Interviewer: The target is a putative pterin-4-alpha-carbinolamine dehydratase from Actinomycetota: MAWHEEGSALVQDYEFGDFAGAIRFVNEVARLAEAKGHHPDILIHGWNKVRLTLSTHTSGTVTDLDRGLAADIDDL

The starting nanobody, numbered sequentially, is: EVQLVESGGGLVQPGGSLRLSCAASGFTFDRATMSWVRQAPGKGLEWVSYIILLYDMLNYADSVKGRFTISRDNSKNTLYLQMNSLRAEDTASYYCARTESPKSTDFVWGQGTLVTVSS

Folding the sequences together gives this model.
């Protein structure tokens, strides 16, 4: 699935077979975010779903930081 | 040697259900990306669903979402596709595939199992 723009953010939705898998994925996203110094909004909902929202609030638009983190996440 | 063996296909009426199995061997199952793909008669390949086993992350083609469920049993190295509410357009040969292996160009496909949905 490709990331899509919603307003000034990149958004991706994920579905997992169980809660533990969603948490493992979120932990890897967190590791990438810390390494890059750029942090997404992470919503775990519906017990097995995750929504990631990447934005750069100081710019008002999708930035190279947002796209770079999205690319790293896609390589997981 | 990597092997994938599909089973569970057959003839079913519209609205019916089938469960496909894919027995896998010869690779580390728990970190693979596994897929179901299908080929309708006279058509090209269509991706149906995949699972990234490390995260249990699931994805479905829009045409099957809500009707098909991909799952696995790691103790048996087996991938499943539960197909519900079958329609005539689901008629196809269904293949299990190992896809997007890290740093590998090896794609392994099974022999396929035929699903025919007909009244």
């Amino acid at each position: 699935m490709a990331w899509h723009e919603e307003g000034s953010a990149l958004v991706q939705d994920y579905e997992f077979g169980d809660f533990a898998g969603a948490i493992r994925f979120v932990n890897e996203v967190a590791r990438l975010a810390e390494a890059k110094g750029h942090h997404p909004d992470i919503l775990i909902h519906g017990w097995n779903k995750v929504r990631l929202t990447l934005s750069t609030h100081t710019s008002g638009t999708v930035t190279d930081l947002d796209r770079g983190l999205a690319a790293d996440i896609d390589d997981l | 040697e990597v092997q994938l063996v599909e089973s569970g296909g057959g003839l079913v009426q519209p609205g019916g259900s089938l469960r496909l199995s894919c027995a896998a061997s010869g690779f580390t199952f728990d970190r693979a990306t596994m897929s179901w793909v299908r080929q309708a008669p006279g058509k090209g390949l269509e991706w149906v669903s995949y699972i990234i086993l490390l995260y249990d992350m699931l994805n479905y083609a829009d045409s099957v979402k809500g009707r098909f469920t991909i799952s696995r049993d790691n103790s048996k190295n087996t991938l499943y596709l539960q197909m519900n509410s079958l329609r005539a357009e689901d008629t196809a040969s269904y293949y299990c595939a190992r896809t997007e292996s890290p740093k590998s160009t090896d794609f392994v496909w099974g022999q396929g199992t035929l699903v025919t949905v007909s009244s």

Designer: All structures and binding effects here come from computation rather than measurement.

Interviewer: What do D to F at position 56 and L to A at position 58 do in the binder's CDR2?

Designer: The design ranks lower. Neither it nor the starting nanobody has a reliable pose, so contacts cannot explain why. The starting sequence remains the template, our best so far.

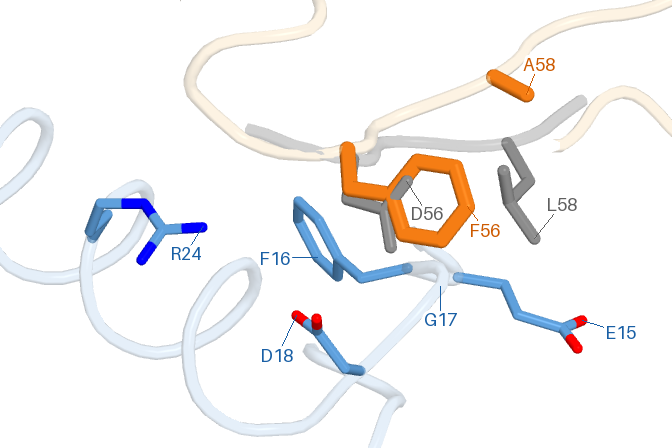
D to F at position 56 and L to A at position 58 (old side chains gray, new orange), with target E15, G17 and D18 (blue). Only one of the repeated predictions is pictured each time, with dashes for its possible hydrogen bonds; the discussion ignores those that don't recur across predictions.

Interviewer: And Y to F at position 55?

Designer: Predicted affinity is higher, making this the template. A confident pose appears, with binder F55 against target F16, R24, F25, E28 and L76. Removing the hydroxyl probably suits this largely nonpolar pocket, where a polar group would shed water at a cost.

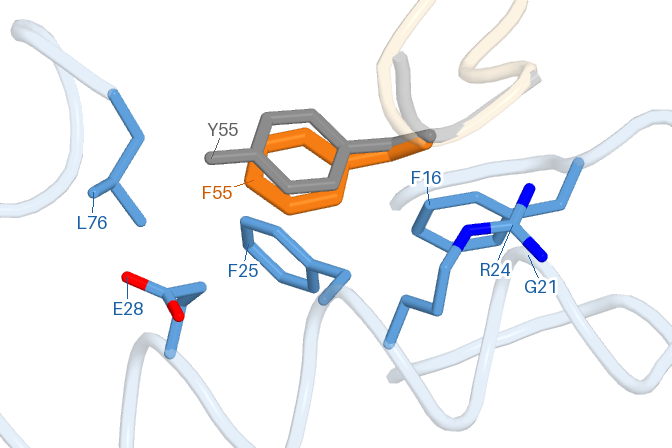
Y to F at position 55, with target F16, F25 and L76.

Interviewer: What about I to F at position 52, L to K at position 54 and F to Y at position 55?

Designer: They are expected to hurt, so the template stays. Binder F52 reaches target L76, K54 keeps a backbone hydrogen bond to target R24, and Y55 occupies the same pocket. The restored hydroxyl is a plausible cause, though not isolated here.

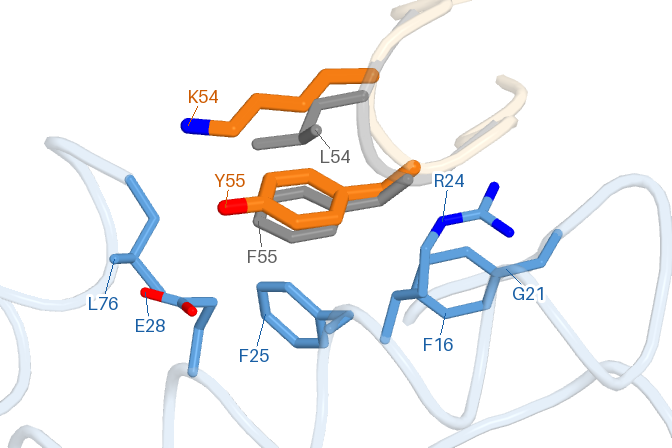
F to Y at position 55 and L to K at position 54, with target R24 and F25.

Interviewer: L to Y at position 58, with P to G at position 102 in CDR3?

Designer: That ranks far lower and is dropped. Binder L58 had paired backbones with target E15 and rested against E15, F16 and G17, while binder P102 grazed target D74 and L76. Now the pose is uncertain. Tyrosine's bulk or glycine's flexibility could be responsible.

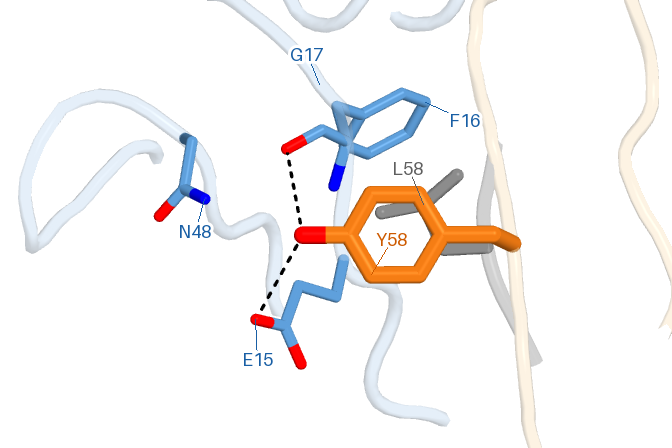
L to Y at position 58, with target E15, F16 and G17.

Interviewer: How does I to T at position 52 fare?

Designer: It is predicted to be tolerated, with no gain, so it is not kept. Neither residue consistently touches the target. Nearby, binder D56 gains a salt bridge to target R24 and stops packing against G17.

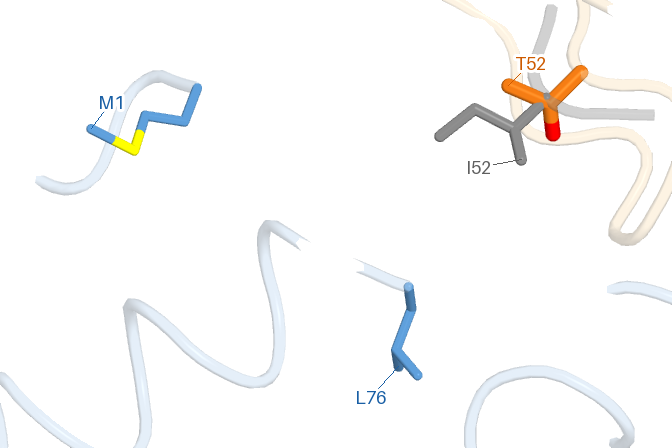
I to T at position 52, with target M1 and L76.

Interviewer: And Y to S at position 50, with D to N at position 56?

Designer: Predicted affinity is much higher, and both enter the template. Binder S50 gives up tyrosine's contact with target M1. Binder N56 keeps its packing and backbone pairing with target G17, and hydrogen bonds to target D18, where aspartate had brought two negative charges together. The neutral amide plausibly relieves repulsion, though either substitution could contribute.

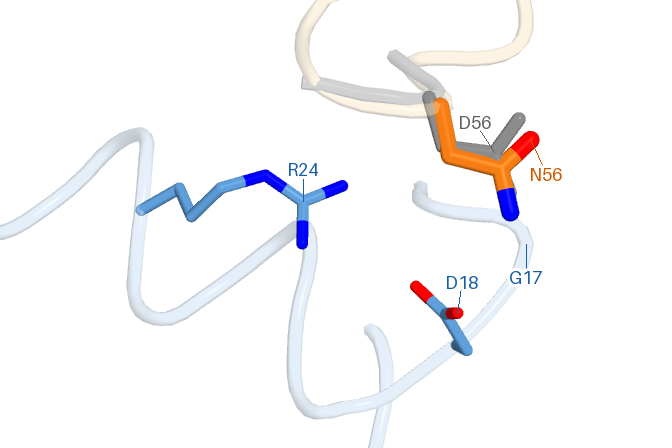
D to N at position 56, with target G17 and D18.

Interviewer: What follows from S to Y at position 50 and P to V at position 102?

Designer: The pair ranks lower and is discarded. Binder Y50 only brushes target M1, and neither residue at 102 makes lasting contact. Binder N56 loses its hydrogen bond to target D18, while L58 and N59 lose packing against target E15 and M1, respectively. Perhaps CDR2 shifts.

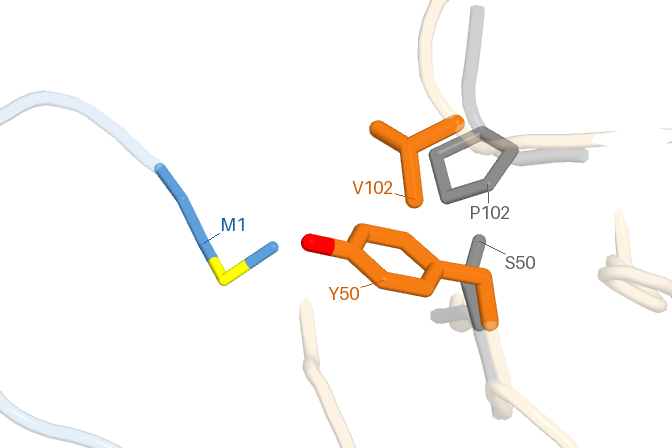
P to V at position 102 and S to Y at position 50, with target M1.

Interviewer: Take T to V at position 33 in CDR1, L to I at position 58 and K to R at position 103.

Designer: Together they are predicted to be very damaging, and none is kept. Binder position 33 stays off the interface, and R103 retains the salt bridge to target D75 while adding packing. Binder I58 keeps its backbone bond but loses packing on target E15, F16 and G17; binder N59 leaves target M1. Isoleucine branches closer to the backbone, which may fit this strand poorly.

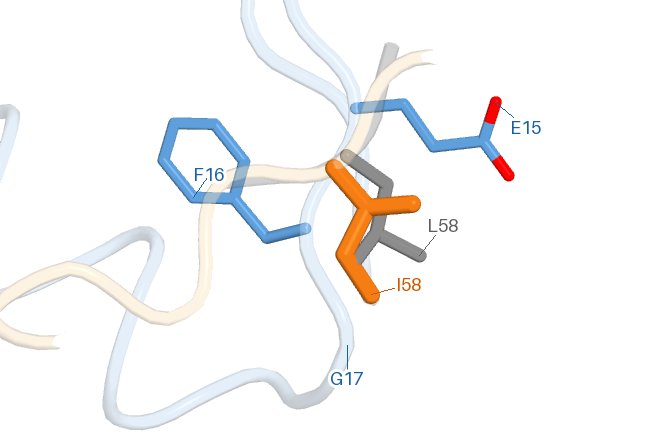
L to I at position 58, with target E15, F16 and G17.

Interviewer: What does I to T at position 52 do on the current template?

Designer: Here it ranks far lower, so isoleucine stays. Again neither residue has a steady target contact. Binder N56 and N59 lose packing on target G17 and M1, though binder R72 also escapes the like charge of target R24. These changes hardly explain so large a drop, but tolerance evidently depends on the surrounding sequence.

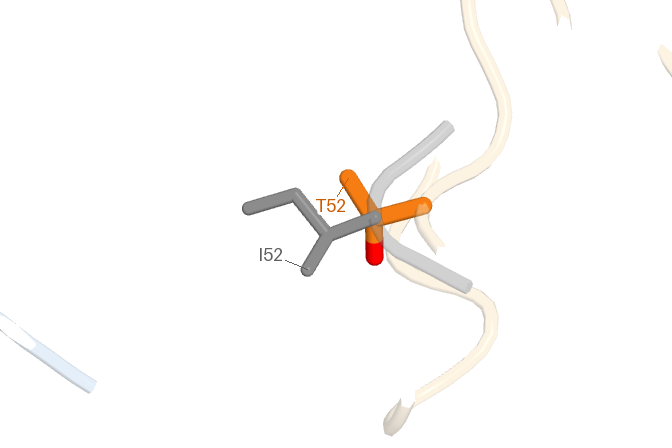
I to T at position 52, with no target residue near enough to draw.

Interviewer: And F to S at position 29, L to R at position 54 and T to S at position 99?

Designer: They are expected to help, and all three join the template. Binder R54 keeps the backbone hydrogen bond to target R24 and adds packing and a salt bridge with target E28, despite approaching the target's positive R31. That charge pair may explain the gain, though indirect effects from 29 and 99, both off the interface, remain possible. Binder N59 loses contact with target M1.

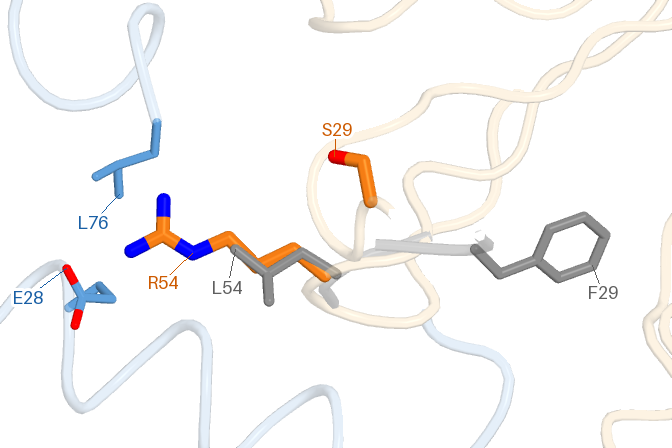
L to R at position 54 and F to S at position 29, with target E28 and L76.

Interviewer: What about R to Y at position 54, F to H at position 55 and N to D at position 56?

Designer: Predicted affinity is much lower, and the template stands. Binder Y54 lies against target R24 and E28 without the salt bridge, although the binder's own R31 now forms one with E28. The smaller, more polar H55 keeps target F16 and F25 and gains G21, but loses R24, E28 and L76. Binder D56 again faces the negative target D18. Each could cost something.

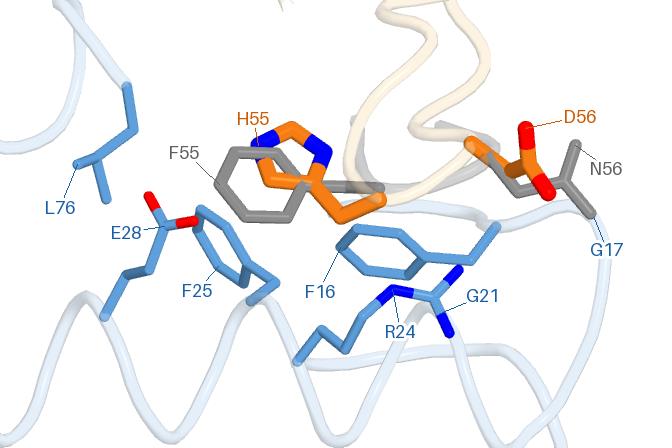
F to H at position 55 and N to D at position 56, with target F16, G17 and F25.

Interviewer: T to V at position 33 with K to R at position 103?

Designer: The rank is about the same, so neither is adopted. Binder V33 remains out of contact, and R103 adds packing to the bridge with target D75. This points to I58 as the earlier problem, although the template has since changed.

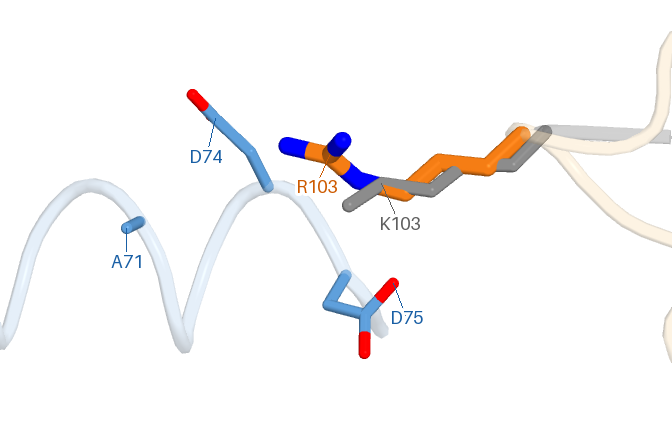
K to R at position 103, with target D74 and D75.

Interviewer: How about R to L at position 54, N to S at position 56 and P to Y at position 102?

Designer: This trial ranks lower and is set aside. The backbone bonds survive, but binder L54 loses target E28, S56 loses the hydrogen bond to target D18 and packing on G17, and Y102 loses proline's light touch on target L76. The missing polar side-chain contacts probably matter.

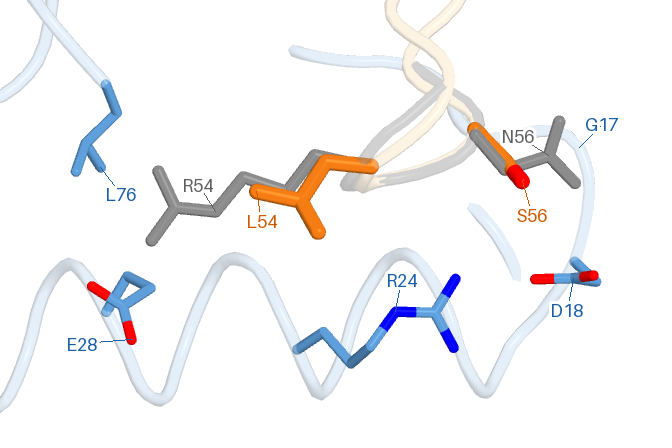
N to S at position 56 and R to L at position 54, with target D18 and E28.

Interviewer: And K to R at position 103 alone?

Designer: Predicted affinity is essentially unchanged, and lysine stays. Both form a salt bridge with target D75, suggesting either positive side chain serves.

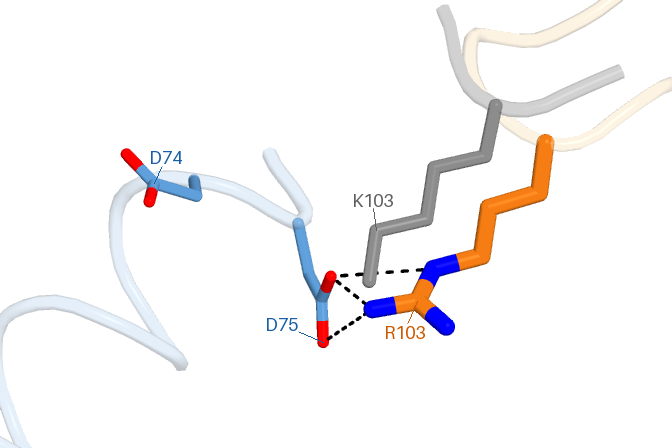
K to R at position 103, with target D74 and D75.

Interviewer: What of L to I at position 53, N to F at position 56 and L to F at position 58?

Designer: The set is predicted to be damaging and is not retained. Binder I53 loses a faint contact with target R24, while F58 preserves leucine's contacts. Binder F56 still holds target G17 and lies against D18, but its ring cannot hydrogen bond to that carboxylate, a likely cost.

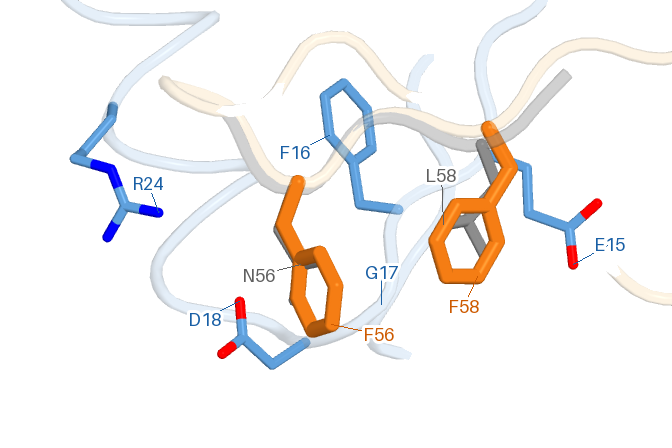
N to F at position 56 and L to F at position 58, with target E15, G17 and D18.

Interviewer: And F to I at position 55 with L to W at position 58?

Designer: They rank far lower, leaving the template unchanged. Binder F55 and L58 had occupied the target's pocket and strand; now no dependable pose emerges. Isoleucine may underfill the pocket, or tryptophan may crowd the strand.

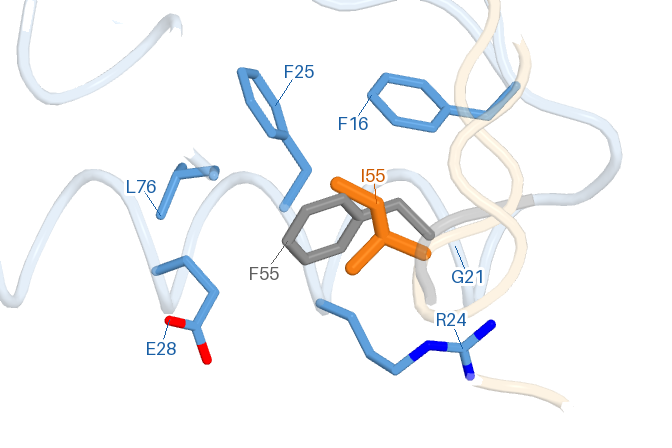
F to I at position 55, with target F16, F25 and L76.

Interviewer: Which design ranks highest overall?

Designer: The one carrying S29, S50, R54, F55, N56 and S99, which ranks far above the start and has a confidently predicted interface: EVQLVESGGGLVQPGGSLRLSCAASGFTSDRATMSWVRQAPGKGLEWVSSIILRFNMLNYADSVKGRFTISRDNSKNTLYLQMNSLRAEDTASYYCARSESPKSTDFVWGQGTLVTVSS

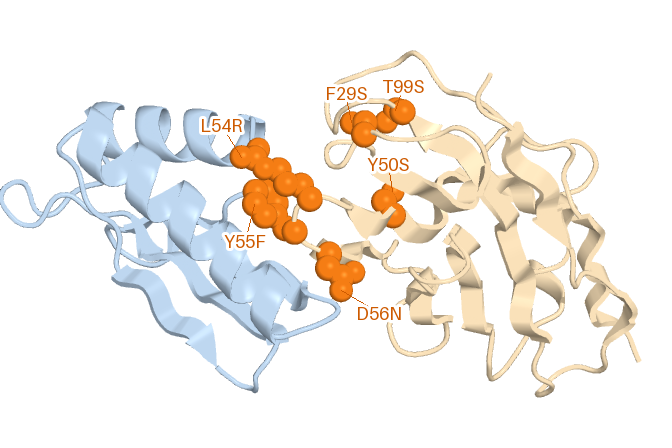
The final complex, with the target pale blue, the binder pale orange and side chains that differ from the start as orange spheres.

Interviewer: What does this target want from a binder?

Designer: The predictions favor a CDR2 that pairs its backbone with target E15 and G17 and fills the neighboring pocket. They prefer phenylalanine at binder position 55, the only gain traced to a single substitution. Around it they favor a long positive side chain at 54 for target E28, a neutral amide at 56 for target D18, and leucine at 58 along the strand. Binder M57, never varied, lies against target Y14, F16 and F25, and either lysine or arginine at 103 pairs with target D75.

They disfavor polar rings or isoleucine at 55, negative charge or loss of the amide at 56, and isoleucine or bulky rings at 58, though most of that evidence comes from combined substitutions. They also favor keeping binder I52, even without a direct contact.